Interviewer: The target is a MerR family transcriptional regulator from the Terrabacteria group.

Target sequence: MLSREVAIRISELSRTSGASVATIKYYLREDLLPPGGTTARNQAVYSQRHVHRLRLIRVLREVGGLGIDAIREVAGALDNPRLSRHELLGVAHRAVSSPAGHAPEREVAEVDALLRDLEWVISTTAPDRGELARALASLRALGRDVDARTFLPYARAVEPLAAFEVASVSAGASDEAALEATVVGTVVYGAALAALRRLAQEHQSALASGPAG

Starting minibinder: MKKLSPEYRRLLREAERELKKGSSKRKLYRIRFRGALYAPKQGIPAAEYFRFAAYLEKLLRRYRR

The predicted pose of the binder on its target:
């Protein structure tokens, strides 16, 4: 294939993507960006694919709070044509989950029982099993008398939303667009949901506080 | 009762039949997912899907304890 692509220099790549030249050079060293092409005058040139990748990295970092290793894993998965959409969702979930801390066996077993009662199809390696178990253990460490069923209202609230989110990606366009939408959707709408929950709590607290009237 | 499109009403009737038969929750999850797919394919507002999902949850509560 010998078609010419629009080629831009690192300064234009920086301007268009919003990333500093220093940041771009760092991402090239860390293999988050593919290498640029070289002109006959031995100058590095870049393409719209580089602009898009930089914008994606920015979303993952600034909205998702992902560190460089997590971003590398996601970028590698997006470049892997053998991954299914379901597998890529798993990569995205691992990237946004807290690093695996030790989750007590008791609370993991209780979370697994809750998932069985819900009849959810969940991988035994899903890191969010441990994250939920650590949440339960933390509540107990603070003196709360609860079991895993305390999370049941949360599970019921998110089921229809998760179905809508997955269906929206499934109805999408090309495989590449759908794979990226899965990652971006997980990261961006996860952050949006967290923010909306806090806004809704503020609203409800204001109603409960009521004026002197 | 708020109006739903004919497809959502059909899905709710299907869900009620499955609940009366004692079908697994996975059959209801598939019905919900079919409803989730229907809205974007037909250009139906997301709000109608969420009304459908709320009715589905109400059915689940009536038939399972």
């Amino acid at each position: 294939m010998l078609s010419r692509e629009v080629a831009i220099r690192i300064s234009e790549l920086s301007r268009t993507s919003g990333a500093s030249v220093a940041t771009i050079k760092y991402y090239l060293r860390e293999d988050l960006l593919p290498p640029g092409g070289t002109t006959a005058r031995n100058q590095a040139v870049y393409s719209q694919r580089h602009v898009h990748r930089l914008r994606l990295i920015r979303v993952l970092r600034e909205v998702g709070g992902l560190g460089i290793d997590a971003i590398r894993e996601v970028a590698g998965a997006l470049d892997n044509p053998r991954l299914s959409r379901h597998e890529l969702l798993g990569v995205a979930h691992r990237a946004v989950s807290s690093p695996a801390g030790h989750a007590p066996e008791r609370e993991v077993a209780e979370v697994d029982a809750l998932l069985r009662d819900l009849e959810w199809v969940i991988s035994t390696t899903a890191p969010d099993r441990g994250e939920l178990a650590r949440a339960l253990a933390s509540l107990r460490a603070l003196g709360r008398d609860v079991d895993a069923r305390t999370f049941l209202p949360y599970a019921r609230a998110v089921e229809p939303l998760a179905a809508f989110e997955v269906a929206s990606v499934s109805a999408g366009a090309s495989d590449e667009a759908a794979l990226e939408a899965t990652v971006v959707g997980t990261v961006v709408y996860g952050a949006a949901l967290a923010a909306l929950r806090r806004l809704a709590q503020e609203h409800q607290s204001a109603l409960a506080s009521g004026p002197a009237g | 009762m708020k109006k739903l499109s004919p497809e959502y009403r059909r899905l709710l009737r299907e869900a009620e039949r499955e609940l009366k038969k004692g079908s697994s929750k996975r059959k209801l999850y598939r019905i919900r997912f079919r409803g989730a797919l229907y809205a974007p394919k037909q250009g139906i507002p997301a709000a109608e899907y969420f009304r459908f999902a709320a009715y589905l949850e109400k059915l689940l509560r009536r038939y399972r304890r």

Designer: All structures and binding outcomes here are computed predictions, and none has been measured.

Interviewer: In the binder, Phe33 packs against the target's Ala163, Val166 and Ala167, and Ala53 against its Pro160. What's the predicted binding outcome of F33M+A53G?

Designer: A reduction, with no reliable pose. Losing the ring may cost packing, and glycine may loosen the third helix. The starting design remains the baseline.

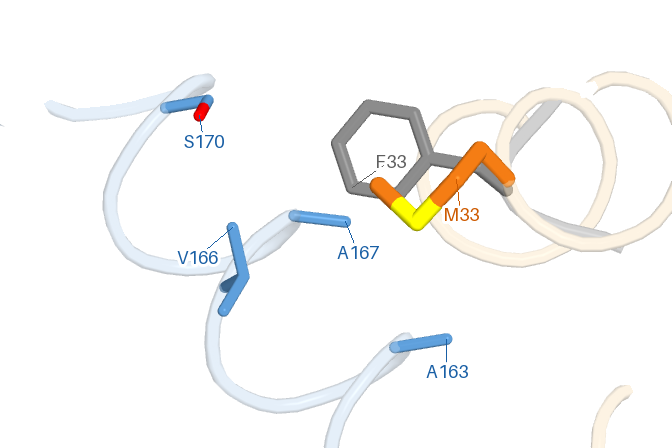
F33M overlaid on the earlier pose near Ala163, Val166 and Ala167, with the old side chain gray, the new orange and target residues blue. Here and below, any dashes link polar atoms that lie close in one sampled model; a bond that most other predictions lack is treated as absent in the text.

Interviewer: Binder Pro40 only grazes target Ala171. True or false: P40H weakens predicted binding.

Designer: False, it strengthens it, giving a new baseline. Histidine hydrogen-bonds to the backbone of target Phe164 and packs against Phe164, Ala167 and Ser168, probably filling space that proline leaves empty.

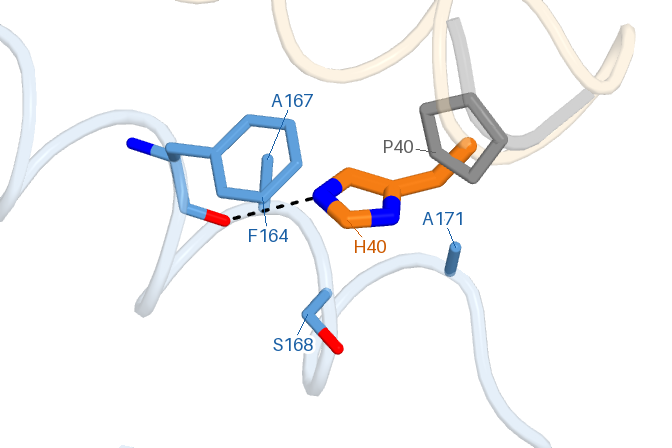
P40H beside target Phe164, Ala167, Ser168 and Ala171.

Interviewer: Binder Arg26 hydrogen-bonds to target Glu119's backbone and rests on Val121, while His40 holds Phe164. What happens to binding in the R26F+H40F variant?

Designer: It likely falls sharply, and no dependable pose emerges. Phenylalanine cannot make either side-chain hydrogen bond, though either substitution could be responsible.

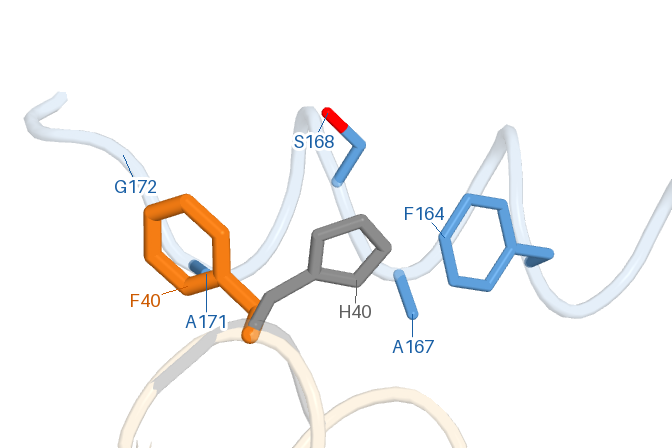
H40F overlaid on the earlier pose near target Phe164, Ala167 and Ser168.

Interviewer: Binder Lys25 hydrogen-bonds to target Asp117 and Glu119, close to positively charged Arg156. Phe33 lies against Val166 and Ala167. What's the outcome of K25R+F33Y?

Designer: A predicted improvement, so both are kept. Tyr33 preserves the packing and adds a hydrogen bond to target Ser170. Arg25 retains Glu119 but loses the Asp117 bond and the closeness to Arg156. The new hydroxyl or reduced repulsion could explain the gain.

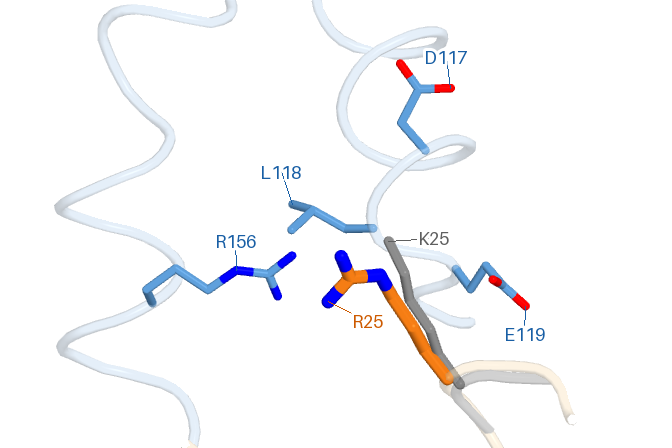
K25R among target Asp117, Leu118, Glu119 and Arg156.

Interviewer: Binder Arg32 forms a salt bridge with target Glu159 and packs on Pro160, while Ala46 touches Phe164. True or false: R32K+A46R weakens predicted binding.

Designer: True, and greatly. Both positions keep their contacts, while binder Tyr29 trades a hydrogen bond to target Glu159 for one to Trp120. That hardly explains so large a drop.

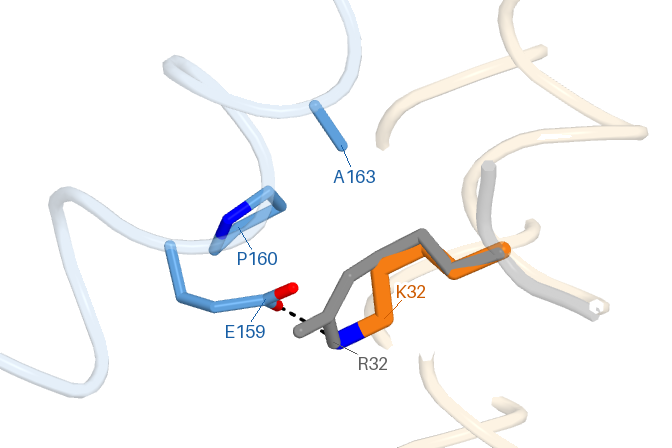
R32K beside target Glu159, Pro160 and Ala163.

Interviewer: The baseline still has Arg32 on target Glu159 and Tyr33 on Val166, Ala167 and Ser170. What happens with R32Y+Y33L?

Designer: Binding likely drops steeply. Tyr32 keeps only Pro160, and Leu33 merely brushes Ala163 and Ala167, apparently too short to replace the ring. Binder Arg26 and Tyr29 also lose packing on the target's loop.

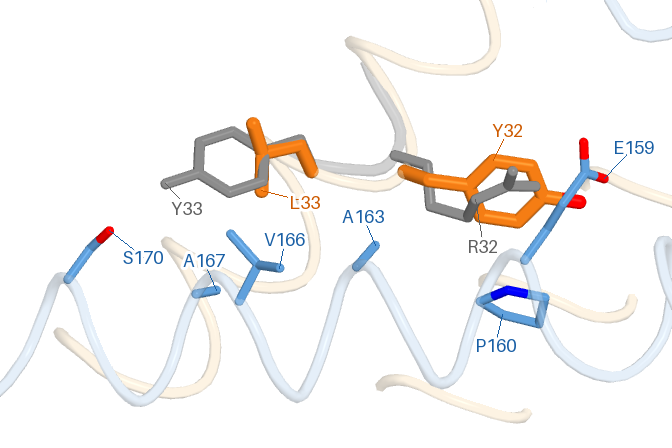
R32Y+Y33L near target Glu159, Pro160, Val166 and Ser170.

Interviewer: One turn beyond Tyr33, binder Ala36 lightly touches target Ala163, Phe164 and Ala167. What's the outcome of Y33R+A36M?

Designer: A large predicted reduction, without a credible pose. Arginine may suit that mostly nonpolar patch poorly, or methionine may crowd the helices apart.

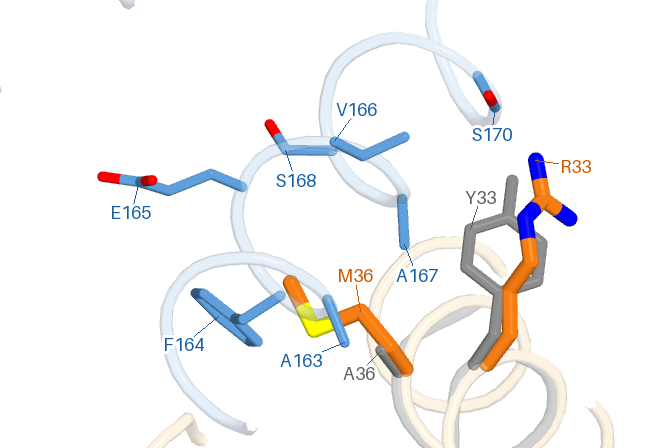
Y33R+A36M overlaid on the earlier pose near target Ala163, Phe164, Val166 and Ala167.

Interviewer: Binder Ala39 skims target Phe164. Tyr49 packs against Pro160 and Phe164 and hydrogen-bonds to Pro160's backbone. True or false: A39K+Y49W weakens predicted binding.

Designer: True, severely, and the pose becomes uncertain. Tryptophan is bulkier and lacks tyrosine's hydroxyl, a plausible cause, though Lys39 may contribute.

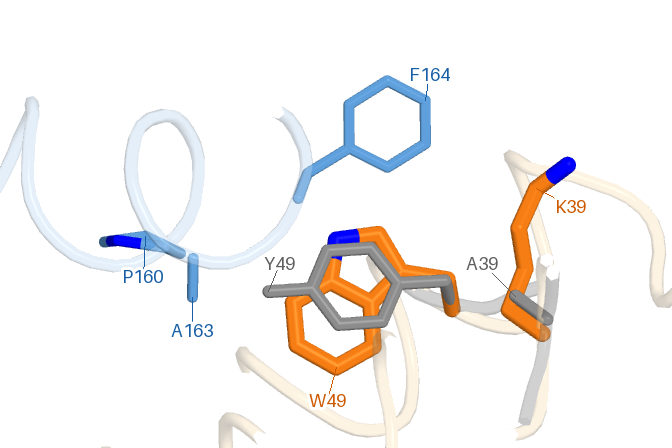
A39K+Y49W near target Pro160, Ala163 and Phe164.

Interviewer: Binder Ser5, in a loop, has no stable target contact, and Glu57 sits near target Glu159. What happens with S5P+E57Q?

Designer: Binding likely goes up, and this becomes the baseline. Pro5 makes no lasting contact, and Gln57 just grazes Arg156 and Glu159. Relief of repulsion between the glutamates is a reasonable guess, although proline could help indirectly.

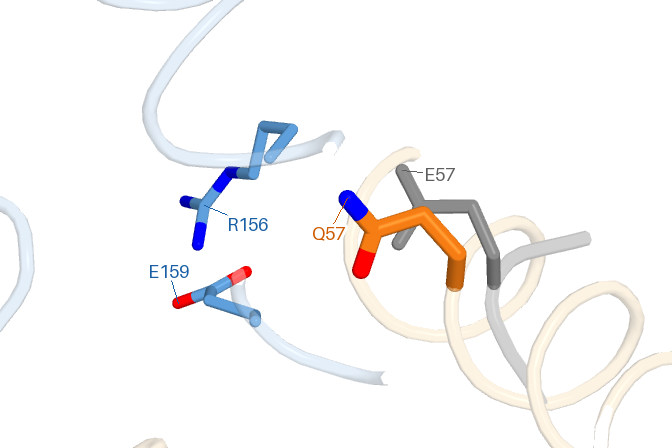
E57Q near target Arg156 and Glu159.

Interviewer: Binder Lys41 rests on target Ala171, and Ala46 on Phe164. What's the outcome of K41E+A46K?

Designer: A predicted reduction. Lys46 still touches Phe164, but Glu41 hardly reaches Ala171. Binder Arg25 and Arg26 lose packing on the target's loop while the third helix gains contacts, so the binder may be shifting unfavorably.

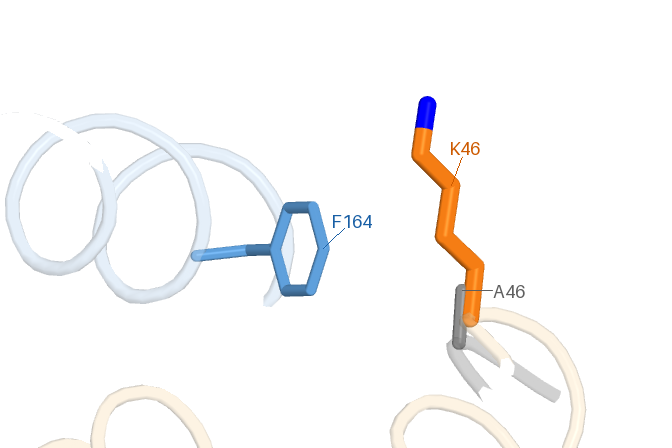
A46K beside target Phe164.

Interviewer: Binder Arg32 now packs on target Glu159, Pro160 and Ala163, with its salt bridge intact. True or false: R32F weakens predicted binding.

Designer: True. Phenylalanine keeps only Pro160, as tyrosine did, and binder Arg26 loses its bond to Glu119. A rigid ring seems to follow this surface less well than a flexible chain.

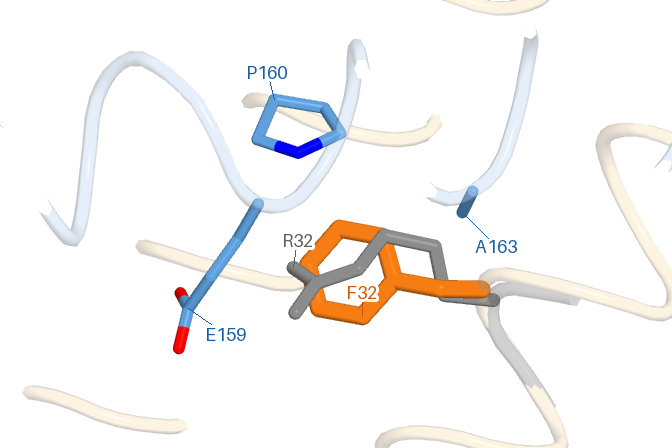
R32F beside target Glu159, Pro160 and Ala163.

Interviewer: Binder Ser24, in a loop, brushes target Glu119, and Arg32 still pairs with Glu159. What happens with S24G+R32M?

Designer: Binding likely rises, and both join the baseline. Gly24 remains peripheral. Met32 gives up the salt bridge but packs on Glu159, Pro160 and Ala163, while binder Gln57 gains hydrogen bonds to Glu159 and Arg156's backbone. Flexible packing may matter more than charge here, though glycine's share is unknown.

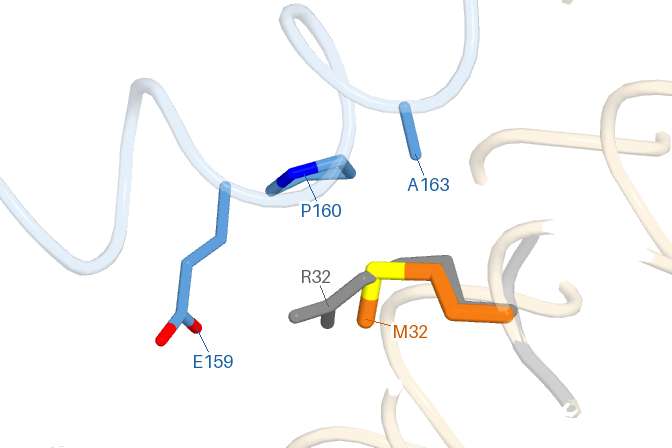
R32M beside target Glu159, Pro160 and Ala163.

Interviewer: Binder Tyr49 still lies against target Pro160 and Phe164, bonded to the backbone. What's the outcome of Y49K?

Designer: A large predicted reduction, with no trustworthy pose. Lysine removes the ring and hydroxyl and brings charge to a nonpolar patch. Together with the tryptophan variant, this suggests a particular need for tyrosine.

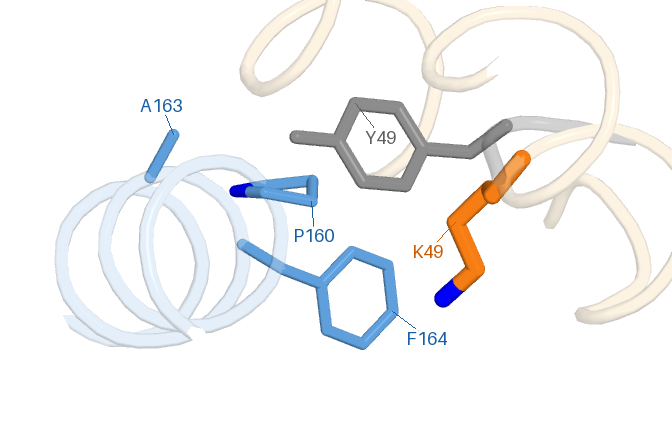
Y49K overlaid on the earlier pose near target Pro160, Ala163 and Phe164.

Interviewer: Binder His40 bonds to target Phe164's backbone and packs from there to Ala171. Phe50 covers Pro160, Leu161 and Phe164. True or false: H40S+F50I weakens predicted binding.

Designer: True, by a wide margin. Ser40 loses the bond and barely reaches the helix, Ile50 makes no consistent contact, and binder Ala46 leaves Phe164. The smaller side chains probably leave Phe164 uncovered.

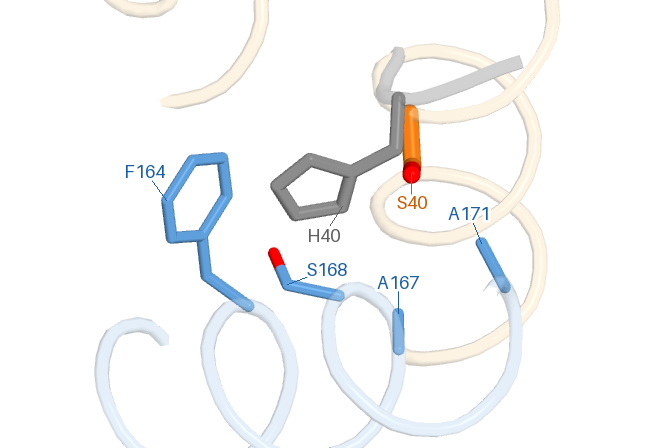
H40S beside target Phe164, Ala167, Ser168 and Ala171.

Interviewer: Binder Gln42 has no persistent contact with the target. What happens with Q42E?

Designer: Binding likely stays put. Glutamate makes no lasting contact either, presumably leaving its charge in solvent. The baseline keeps Gln42.

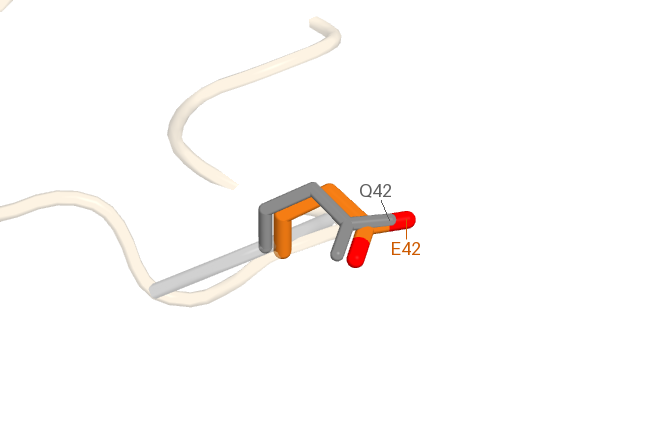
Q42E, with no target residue close enough to draw.

Interviewer: Which design comes out best?

Designer: The one carrying S5P+S24G+K25R+R32M+F33Y+P40H+E57Q. It has a confidently modelled interface and is predicted to bind far better than the start.

Final sequence: MKKLPPEYRRLLREAERELKKGSGRRKLYRIMYRGALYAHKQGIPAAEYFRFAAYLQKLLRRYRR

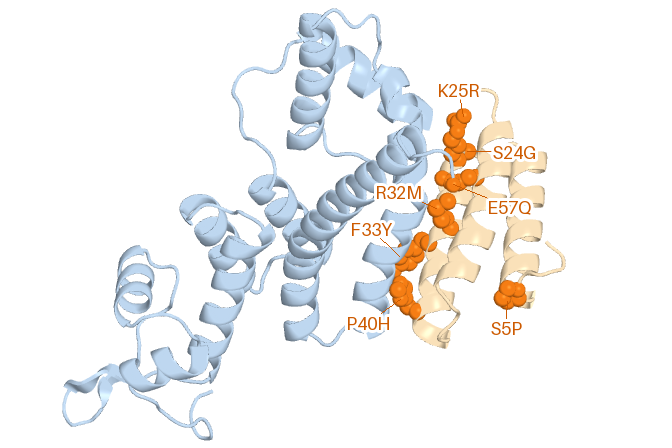
The final complex, with the target pale blue, the binder pale orange and substituted side chains as orange spheres.

Interviewer: What does this target want from a binder?

Designer: The predictions favor close packing along the target's helix from Glu159 to Ala171, secured by hydrogen bonds. Binder His40, Tyr49 and Phe50 surround Phe164, with histidine and tyrosine bonding to the backbone, and Tyr33 covers Val166 and Ala167 while reaching Ser170. Near Glu159, they favor a flexible chain such as methionine at binder position 32 and a neutral, polar glutamine at 57.

At the neighboring target stretch from Asp117 to Val121, binder Arg26 and Tyr29 supply packing, while Arg25 and Arg65 form salt bridges with Glu119 and Asp117, respectively.

The predictions argue against a ring at binder position 32 and against replacing Tyr49. More tentatively, since these substitutions come in pairs, avoid losing the rings at 33, 40 and 50, stripping hydrogen bonding from 26 or 40, or swapping the alanines at 36 and 46 for long side chains.